# Designing a minibinder against PrtN

The target is the pyocin activator protein PrtN from Marinobacterium.

Target sequence: MSTQPKEKPRTKTLFMLMAEFDGAPAVELKRCYHYLGYDTAAHAERDACERGLEVPCFRSRNSQKSKRMVHLEDLAKHIDRYAEAARDEFNKIHGRAA

Starting binder sequence: SDEEDMEEGIRLVREAAGRASEDRLRRMISGFEEHLAELERSKDRDPELARAKKRAIAFLKRLLAQ

Predicted complex (target, then binder):
């Protein structure tokens, strides 16, 4: 059980995504799948269906044919999480203290 | 720090906006205003983030007015 403050993305990451996606509160999976590590939207959709994504996603309406959407804040948190993990691994390999 | 991160966020918006068409600037302003409204309605208020969003909106509006 965590007692940490509520996780929030870095402002720079959120603002970057807001700038890219014109401030939309959520973005279609077909427009953001590359931030989740997928080469194509089809691969992202398949994983969402079969295994789930590493971020929450939702349908734009109550229909399996509707678009899968991802909140920009959740996308930003995902980017931050992977960037921090990469930085930690870099520092471990190169013997740096943060 | 949080302040440095916020300044970097504003800088990134300025860079993107400098390349944006008028139509895109209008969409960015509308989107940032919606994000600000949602933040100001939430119980988890963040006045520093609200201020940063207001600064970005003001900058975008100045660019549109040129």
């Amino acid at each position: 059980m965590s007692t940490q403050p509520k996780e929030k993305p870095r402002t720079k990451t959120l603002f970057m995504l807001m700038a890219e996606f014109d401030g939309a509160p959520a973005v279609e999976l077909k427009r953001c799948y590359h931030y989740l590590g997928y080469d194509t939207a089809a691969h992202a959709e398949r994983d969402a269906c079969e295994r789930g994504l590493e971020v929450p996603c939702f349908r734009s309406r109550n229909s399996q044919k509707s678009k899968r959407m991802v909140h920009l804040e959740d996308l930003a948190k995902h980017i931050d999480r992977y960037a921090e993990a990469a930085r930690d691994e870099f520092n471990k390999i190169h013997g740096r203290a943060a | 720090s949080d302040e440095e991160d916020m300044e970097e966020g504003i800088r990134l918006v300025r860079e993107a906006a400098g390349r944006a068409s008028e139509d895109r600037l209008r969409r960015m302003i509308s989107g940032f205003e919606e994000h600000l409204a949602e933040l100001e309605r939430s119980k988890d208020r963040d006045p520093e983030l609200a201020r940063a969003k207001k600064r970005a909106i003001a900058f975008l509006k100045r660019l549109l007015a040129q």

All structures and binding outcomes here are computed rather than measured, so they could be mistaken.

Variant 1. Binder E38, on helix 2, only grazes target P25. Does E38K compromise predicted binding relative to the parent sequence, the best design so far? Result: No, it roughly matches it, and the parent stays. K38 makes no lasting contact, and binder L49 loses target F15. Charge at this peripheral spot seems to matter little.

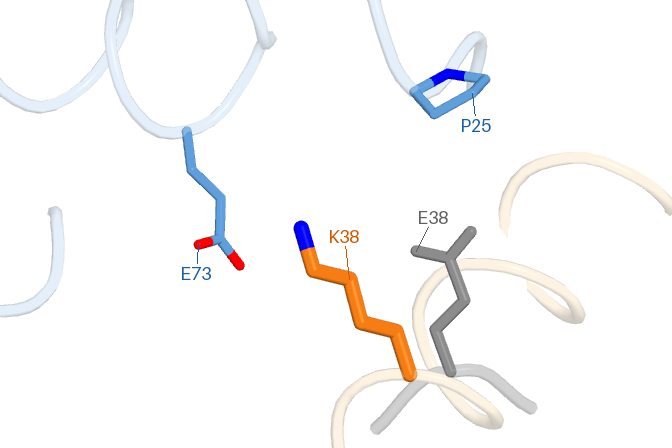
E38K near target P25 and E73, with the old side chain gray, the new one orange and target residues blue. Throughout, dashed lines are the polar contacts of just the one model drawn; a bond that most other predictions lack is treated as absent in the text.

Variant 2. Binder H35, on helix 2, rests against target M18 and G23 and hydrogen-bonds to the backbone of G23 and A24. Does H35S leave predicted binding unchanged? Result: No, it goes up, and this becomes the parent sequence. Serine gives up those bonds and just brushes M18, but binder F32 now reaches target G23. A smaller side chain may let the helix settle closer.

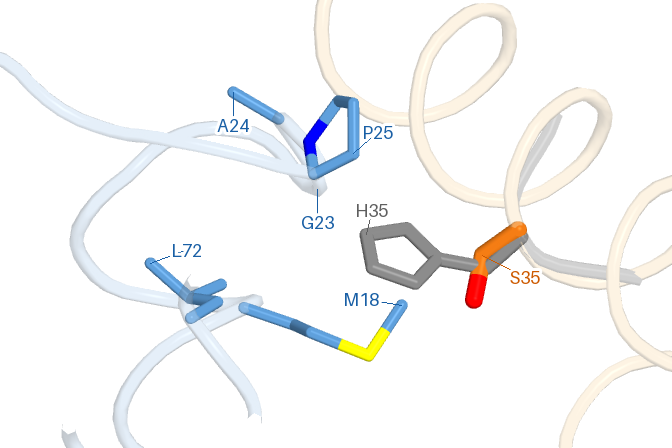
H35S beside target M18, G23, A24 and P25.

Variant 3. Binder R24 forms a salt bridge with target D22 and a hydrogen bond to the A19 backbone. Binder E34 lies against target P25, and binder A52 against target F15. What consequence do R24F, E34D and A52E have for predicted binding? Result: It becomes much weaker, with no reliable docked structure. Losing arginine's polar bonds or putting a charge against F15 could each be responsible.

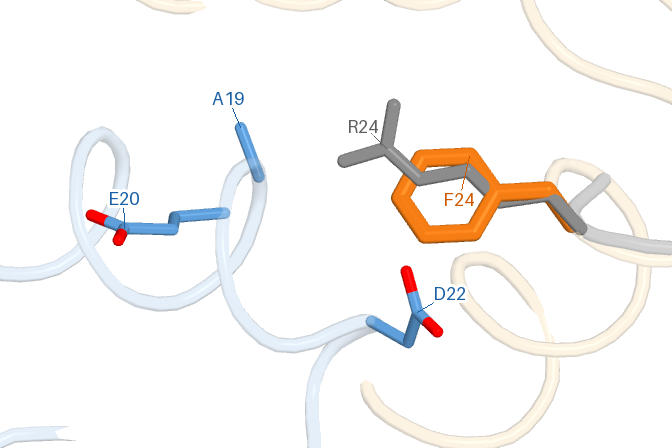
R24F overlaid on the parent's pose, near target A19, E20 and D22.

Variant 4. Binder F32, on helix 2, contacts target F15, M18 and G23. Would dropping F32L from the panel mean missing a better binder? Result: No, predicted binding falls sharply, and the model cannot place the binder with confidence. Leucine is still hydrophobic, so this patch probably needs the size and flat shape of the ring.

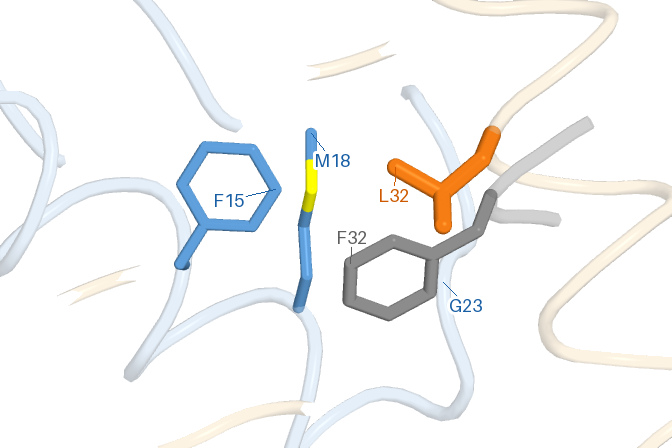
F32L facing target F15, M18 and G23.

Variant 5. Binder G9 skims target K12 and F15, binder M28 leans on target D22, and binder A56, on helix 3, brushes target F15. Do G9D, M28N and A56Y compromise predicted binding? Result: Yes, severely, and no trustworthy pose emerges. Two tiny residues beside F15 grow at once, so crowding is plausible, though no single swap can be blamed.

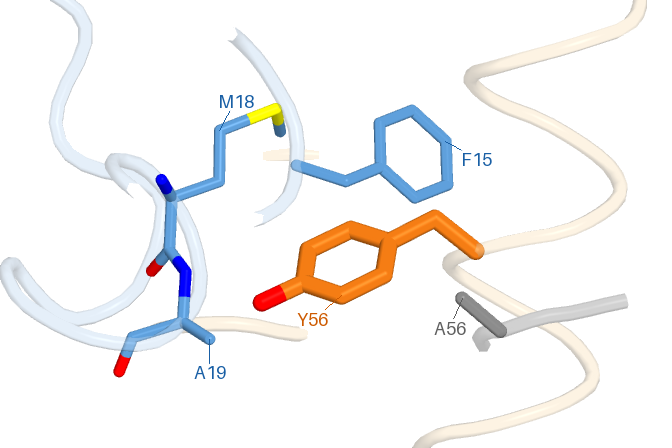
A56Y overlaid on the parent's pose, near target F15, M18 and A19.

Variant 6. Binder A56 has only that glancing contact with target F15. Does A56W alone leave predicted binding unchanged? Result: No, it goes far down. Tryptophan does pack against F15, but binder I10 and F32 both lose that residue, and binder D5 loses its hydrogen bond to the target T11 backbone. The large ring appears to displace more useful partners, which would also fit the variant containing A56Y.

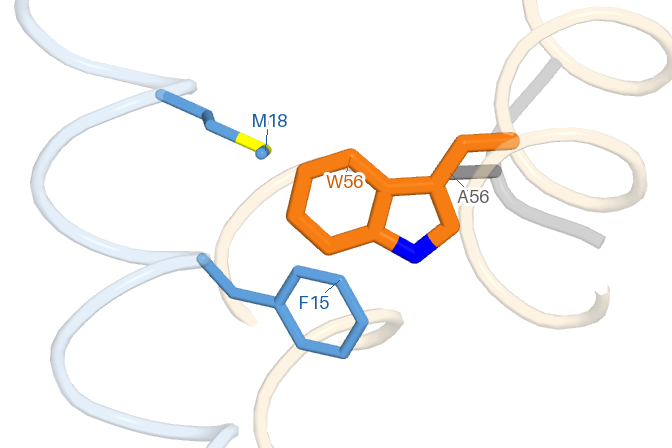
A56W beside target F15 and M18.

Variant 7. On helix 1, binder M6 touches target T11, binder I10 touches target F15, and binder R11 has no consistent partner. What consequence do M6R, I10L and R11Q have for predicted binding? Result: It becomes stronger, and all three swaps enter the parent sequence. R6 and L10 keep the same partners, Q11 stays free, and binder E8 gains a salt bridge to target K12. That bridge may help, but the credit cannot be divided among the swaps.

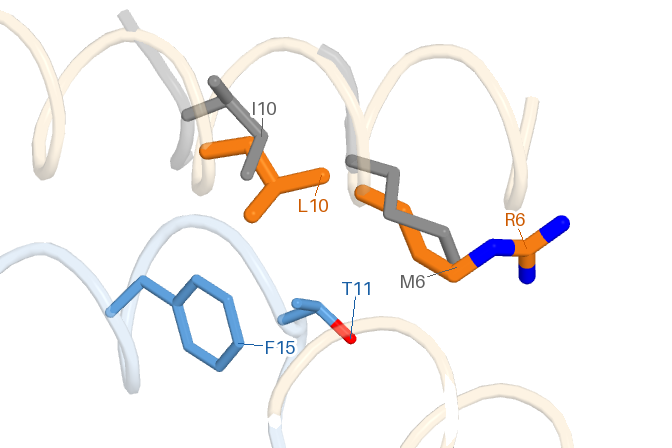
I10L and M6R with target T11 and F15.

Variant 8. Binder A52, on helix 3, sits against target F15. Would skipping A52L mean missing a better binder? Result: Yes, it is predicted to bind better and becomes the parent sequence. L52 keeps the F15 contact and binder K53 gains target M18, although binder L10 leaves F15 and binder R24 no longer packs against target D22. Leucine probably fills the space beside the ring more fully than alanine.

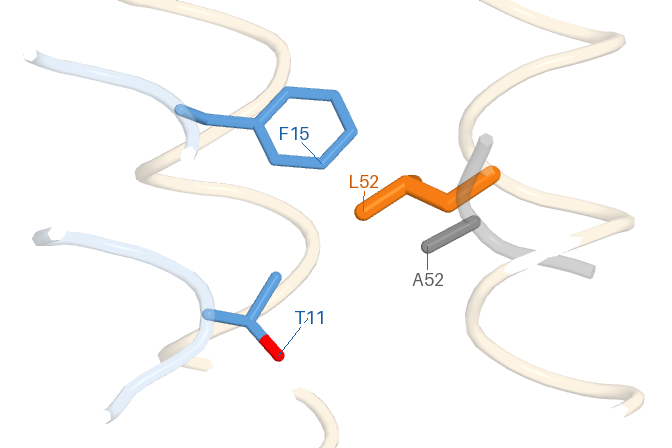
A52L near target T11 and F15.

Variant 9. Binder E8 packs against target K12 and forms a salt bridge with it, binder L12 touches target M16, and binder L52 touches target F15. Do E8R, L12F and L52F compromise predicted binding? Result: Yes, it weakens, so the parent stays. R8 still touches K12 but loses the bridge, while both new rings keep their partners and F12 adds K12. Binder F32 loses target G23, and binder K53 loses target M18. Charge repulsion, extra bulk or both may be at work.

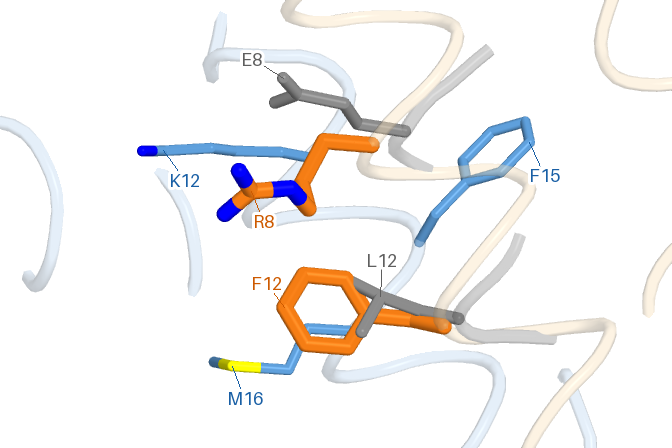
L12F and E8R with target K12, F15 and M16.

Variant 10. Three binder residues on helix 2 make only light contact: G31 with the target loop from D22 to P25, S35 with target M18, G23 and P25, and E38 with target P25 and H71. Do G31D, S35M and E38I leave predicted binding unchanged? Result: No, it drops steeply, and the binder's placement is uncertain. Added bulk at 31 and 35 may hold the helix off the loop, and D31 could repel target D22, but these effects are not separated.

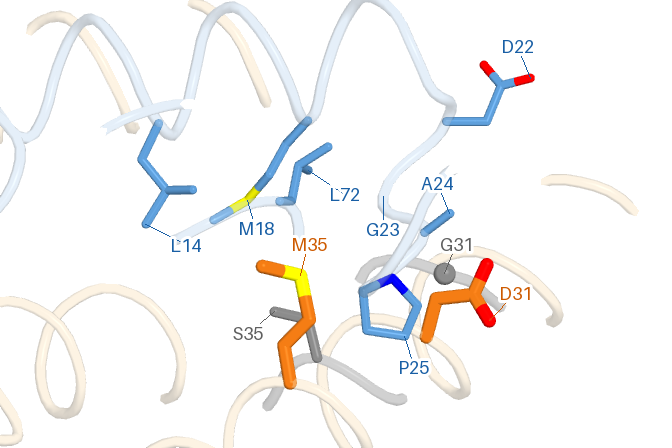
S35M and G31D near target M18 and the loop from D22 to P25.

Variant 11. Binder L12 rests on target M16, while binder E22 and R41, on helix 2, have no stable target contacts. What consequence do L12A, E22P and R41A have for predicted binding? Result: Essentially none, and the parent is kept. A12 still reaches M16, and P22 and A41 remain free. Binder E38 gains packing and a hydrogen bond with target H71, while binder D5 loses its bonds to the target T11 and K12 backbone. These shifts may cancel out.

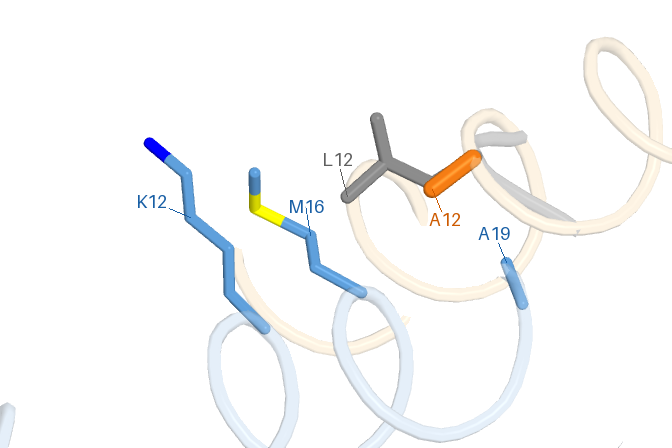
L12A near target K12, M16 and A19.

Variant 12. Binder R24 bonds to target D22 and the A19 backbone, binder G31 skims the adjoining target loop, and binder D46, itself in a loop, forms a salt bridge with target K8. Would omitting R24V, G31H and D46E mean missing a better binder? Result: No, predicted binding is far weaker, with no dependable pose. D46E keeps its charge, so the lost arginine and the replaced glycine are likelier causes, though neither is tested alone.

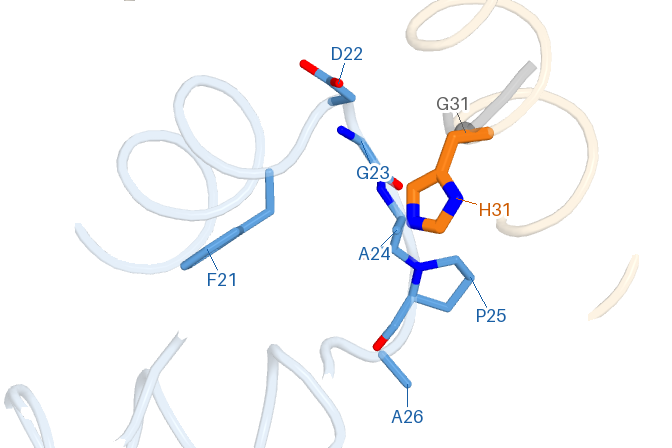
G31H overlaid on the parent's pose, beside target F21 through A26.

Variant 13. Binder D5, on helix 1, packs against target R10 and K12, forms a salt bridge with R10, and hydrogen-bonds to the T11 and K12 backbone. Does D5E compromise predicted binding? Result: No, it is about level, and D5 stays. Glutamate keeps the R10 contacts and the K12 backbone bond, losing the rest. Binder F32 gains target D22, while binder R6 and K53 lose target T11 and F15, respectively. The conserved negative charge may be enough here.

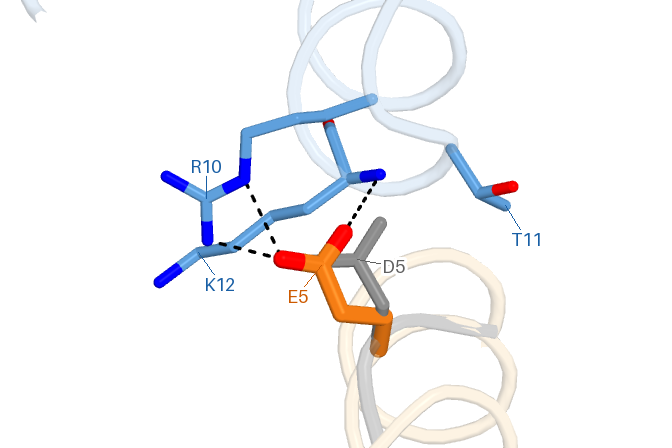
D5E with target R10, T11 and K12.

Variant 14. Binder D5 pairs with target R10 and the nearby backbone, binder M28 touches target D22, and binder F32 covers target F15, M18 and G23. Do D5N, M28W and F32M leave predicted binding unchanged? Result: No, it plunges, and no convincing complex forms. Losing the ring at 32 could suffice, given F32L, but the neutralized charge and bulky tryptophan may contribute.

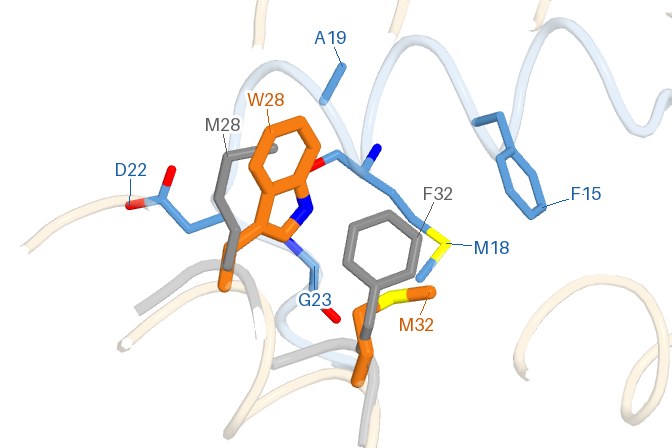
F32M and M28W overlaid on the parent's pose, near target F15, M18, A19, D22 and G23.

Variant 15. Binder F32 presents its ring to target F15, M18 and G23. What consequence does F32Y, which adds a hydroxyl, have for predicted binding? Result: It becomes much weaker. Tyrosine keeps all three partners and adds target D22, while binder R6 loses target T11. The contacts alone do not explain so large a drop. Perhaps the site is too snug or too nonpolar for a hydroxyl.

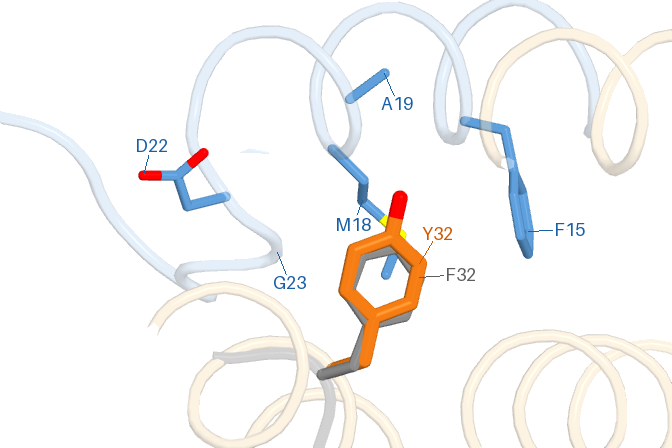
F32Y among target F15, M18, A19, D22 and G23.

Variant 16. Binder F32 still contacts target F15, M18 and G23, in a parent that has gained R6, L10, Q11 and L52 since variant 4. Would passing over F32L now mean missing a better binder? Result: No, predicted binding again falls sharply, without a credible pose. The intervening swaps apparently cannot make up for the missing ring.

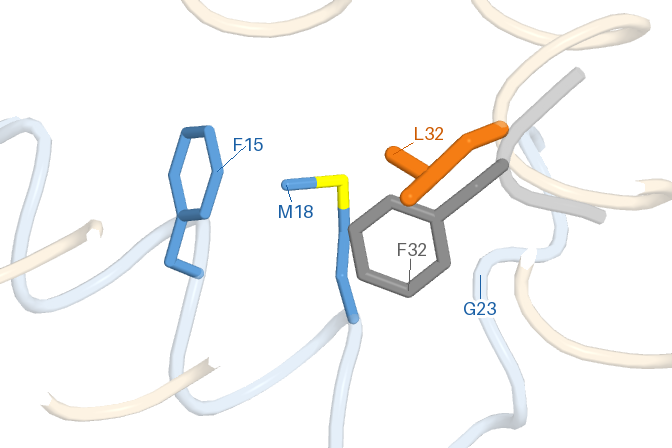
F32L in the updated parent, with target F15, M18 and G23.

The best design overall is variant 8, carrying M6R, I10L, R11Q, H35S and A52L. Its modelled interface is confident, and it is predicted to bind far better than the starting sequence.

Final binder sequence: SDEEDREEGLQLVREAAGRASEDRLRRMISGFEESLAELERSKDRDPELARLKKRAIAFLKRLLAQ

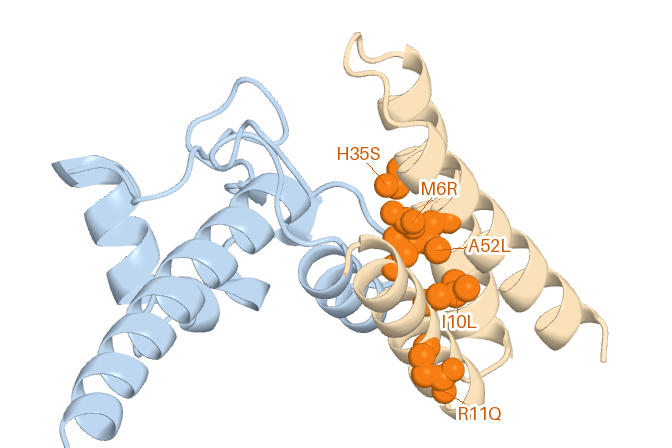
The final complex, with the target pale blue, the binder pale orange and side chains that differ from the start as orange spheres.

For this target, the predictions favor a closely fitted hydrophobic surface around its F15 and M18. Binder V13, F32, L49, L52 and the long side chain of K53 supply it. Position 32 wants phenylalanine, with neither leucine nor tyrosine standing in, and position 52 prefers leucine to alanine.

The models also favor small side chains where the fit seems tight: serine at binder 35, alanine at 56 and, on evidence from combined swaps only, glycine at 31. Around the edge, they pair opposite charges: binder D5 (or glutamate) with target R10, binder E8 with target K12, binder D46 with target K8, and binder R24 and R27 with target D22. The individual value of these bridges is untested.

The predictions argue against bulk at 56, crowding the target loop around G23, and probably stripping those charges. An extra contact is no guarantee of progress, since both A56W and F32Y add one and are predicted to bind far worse.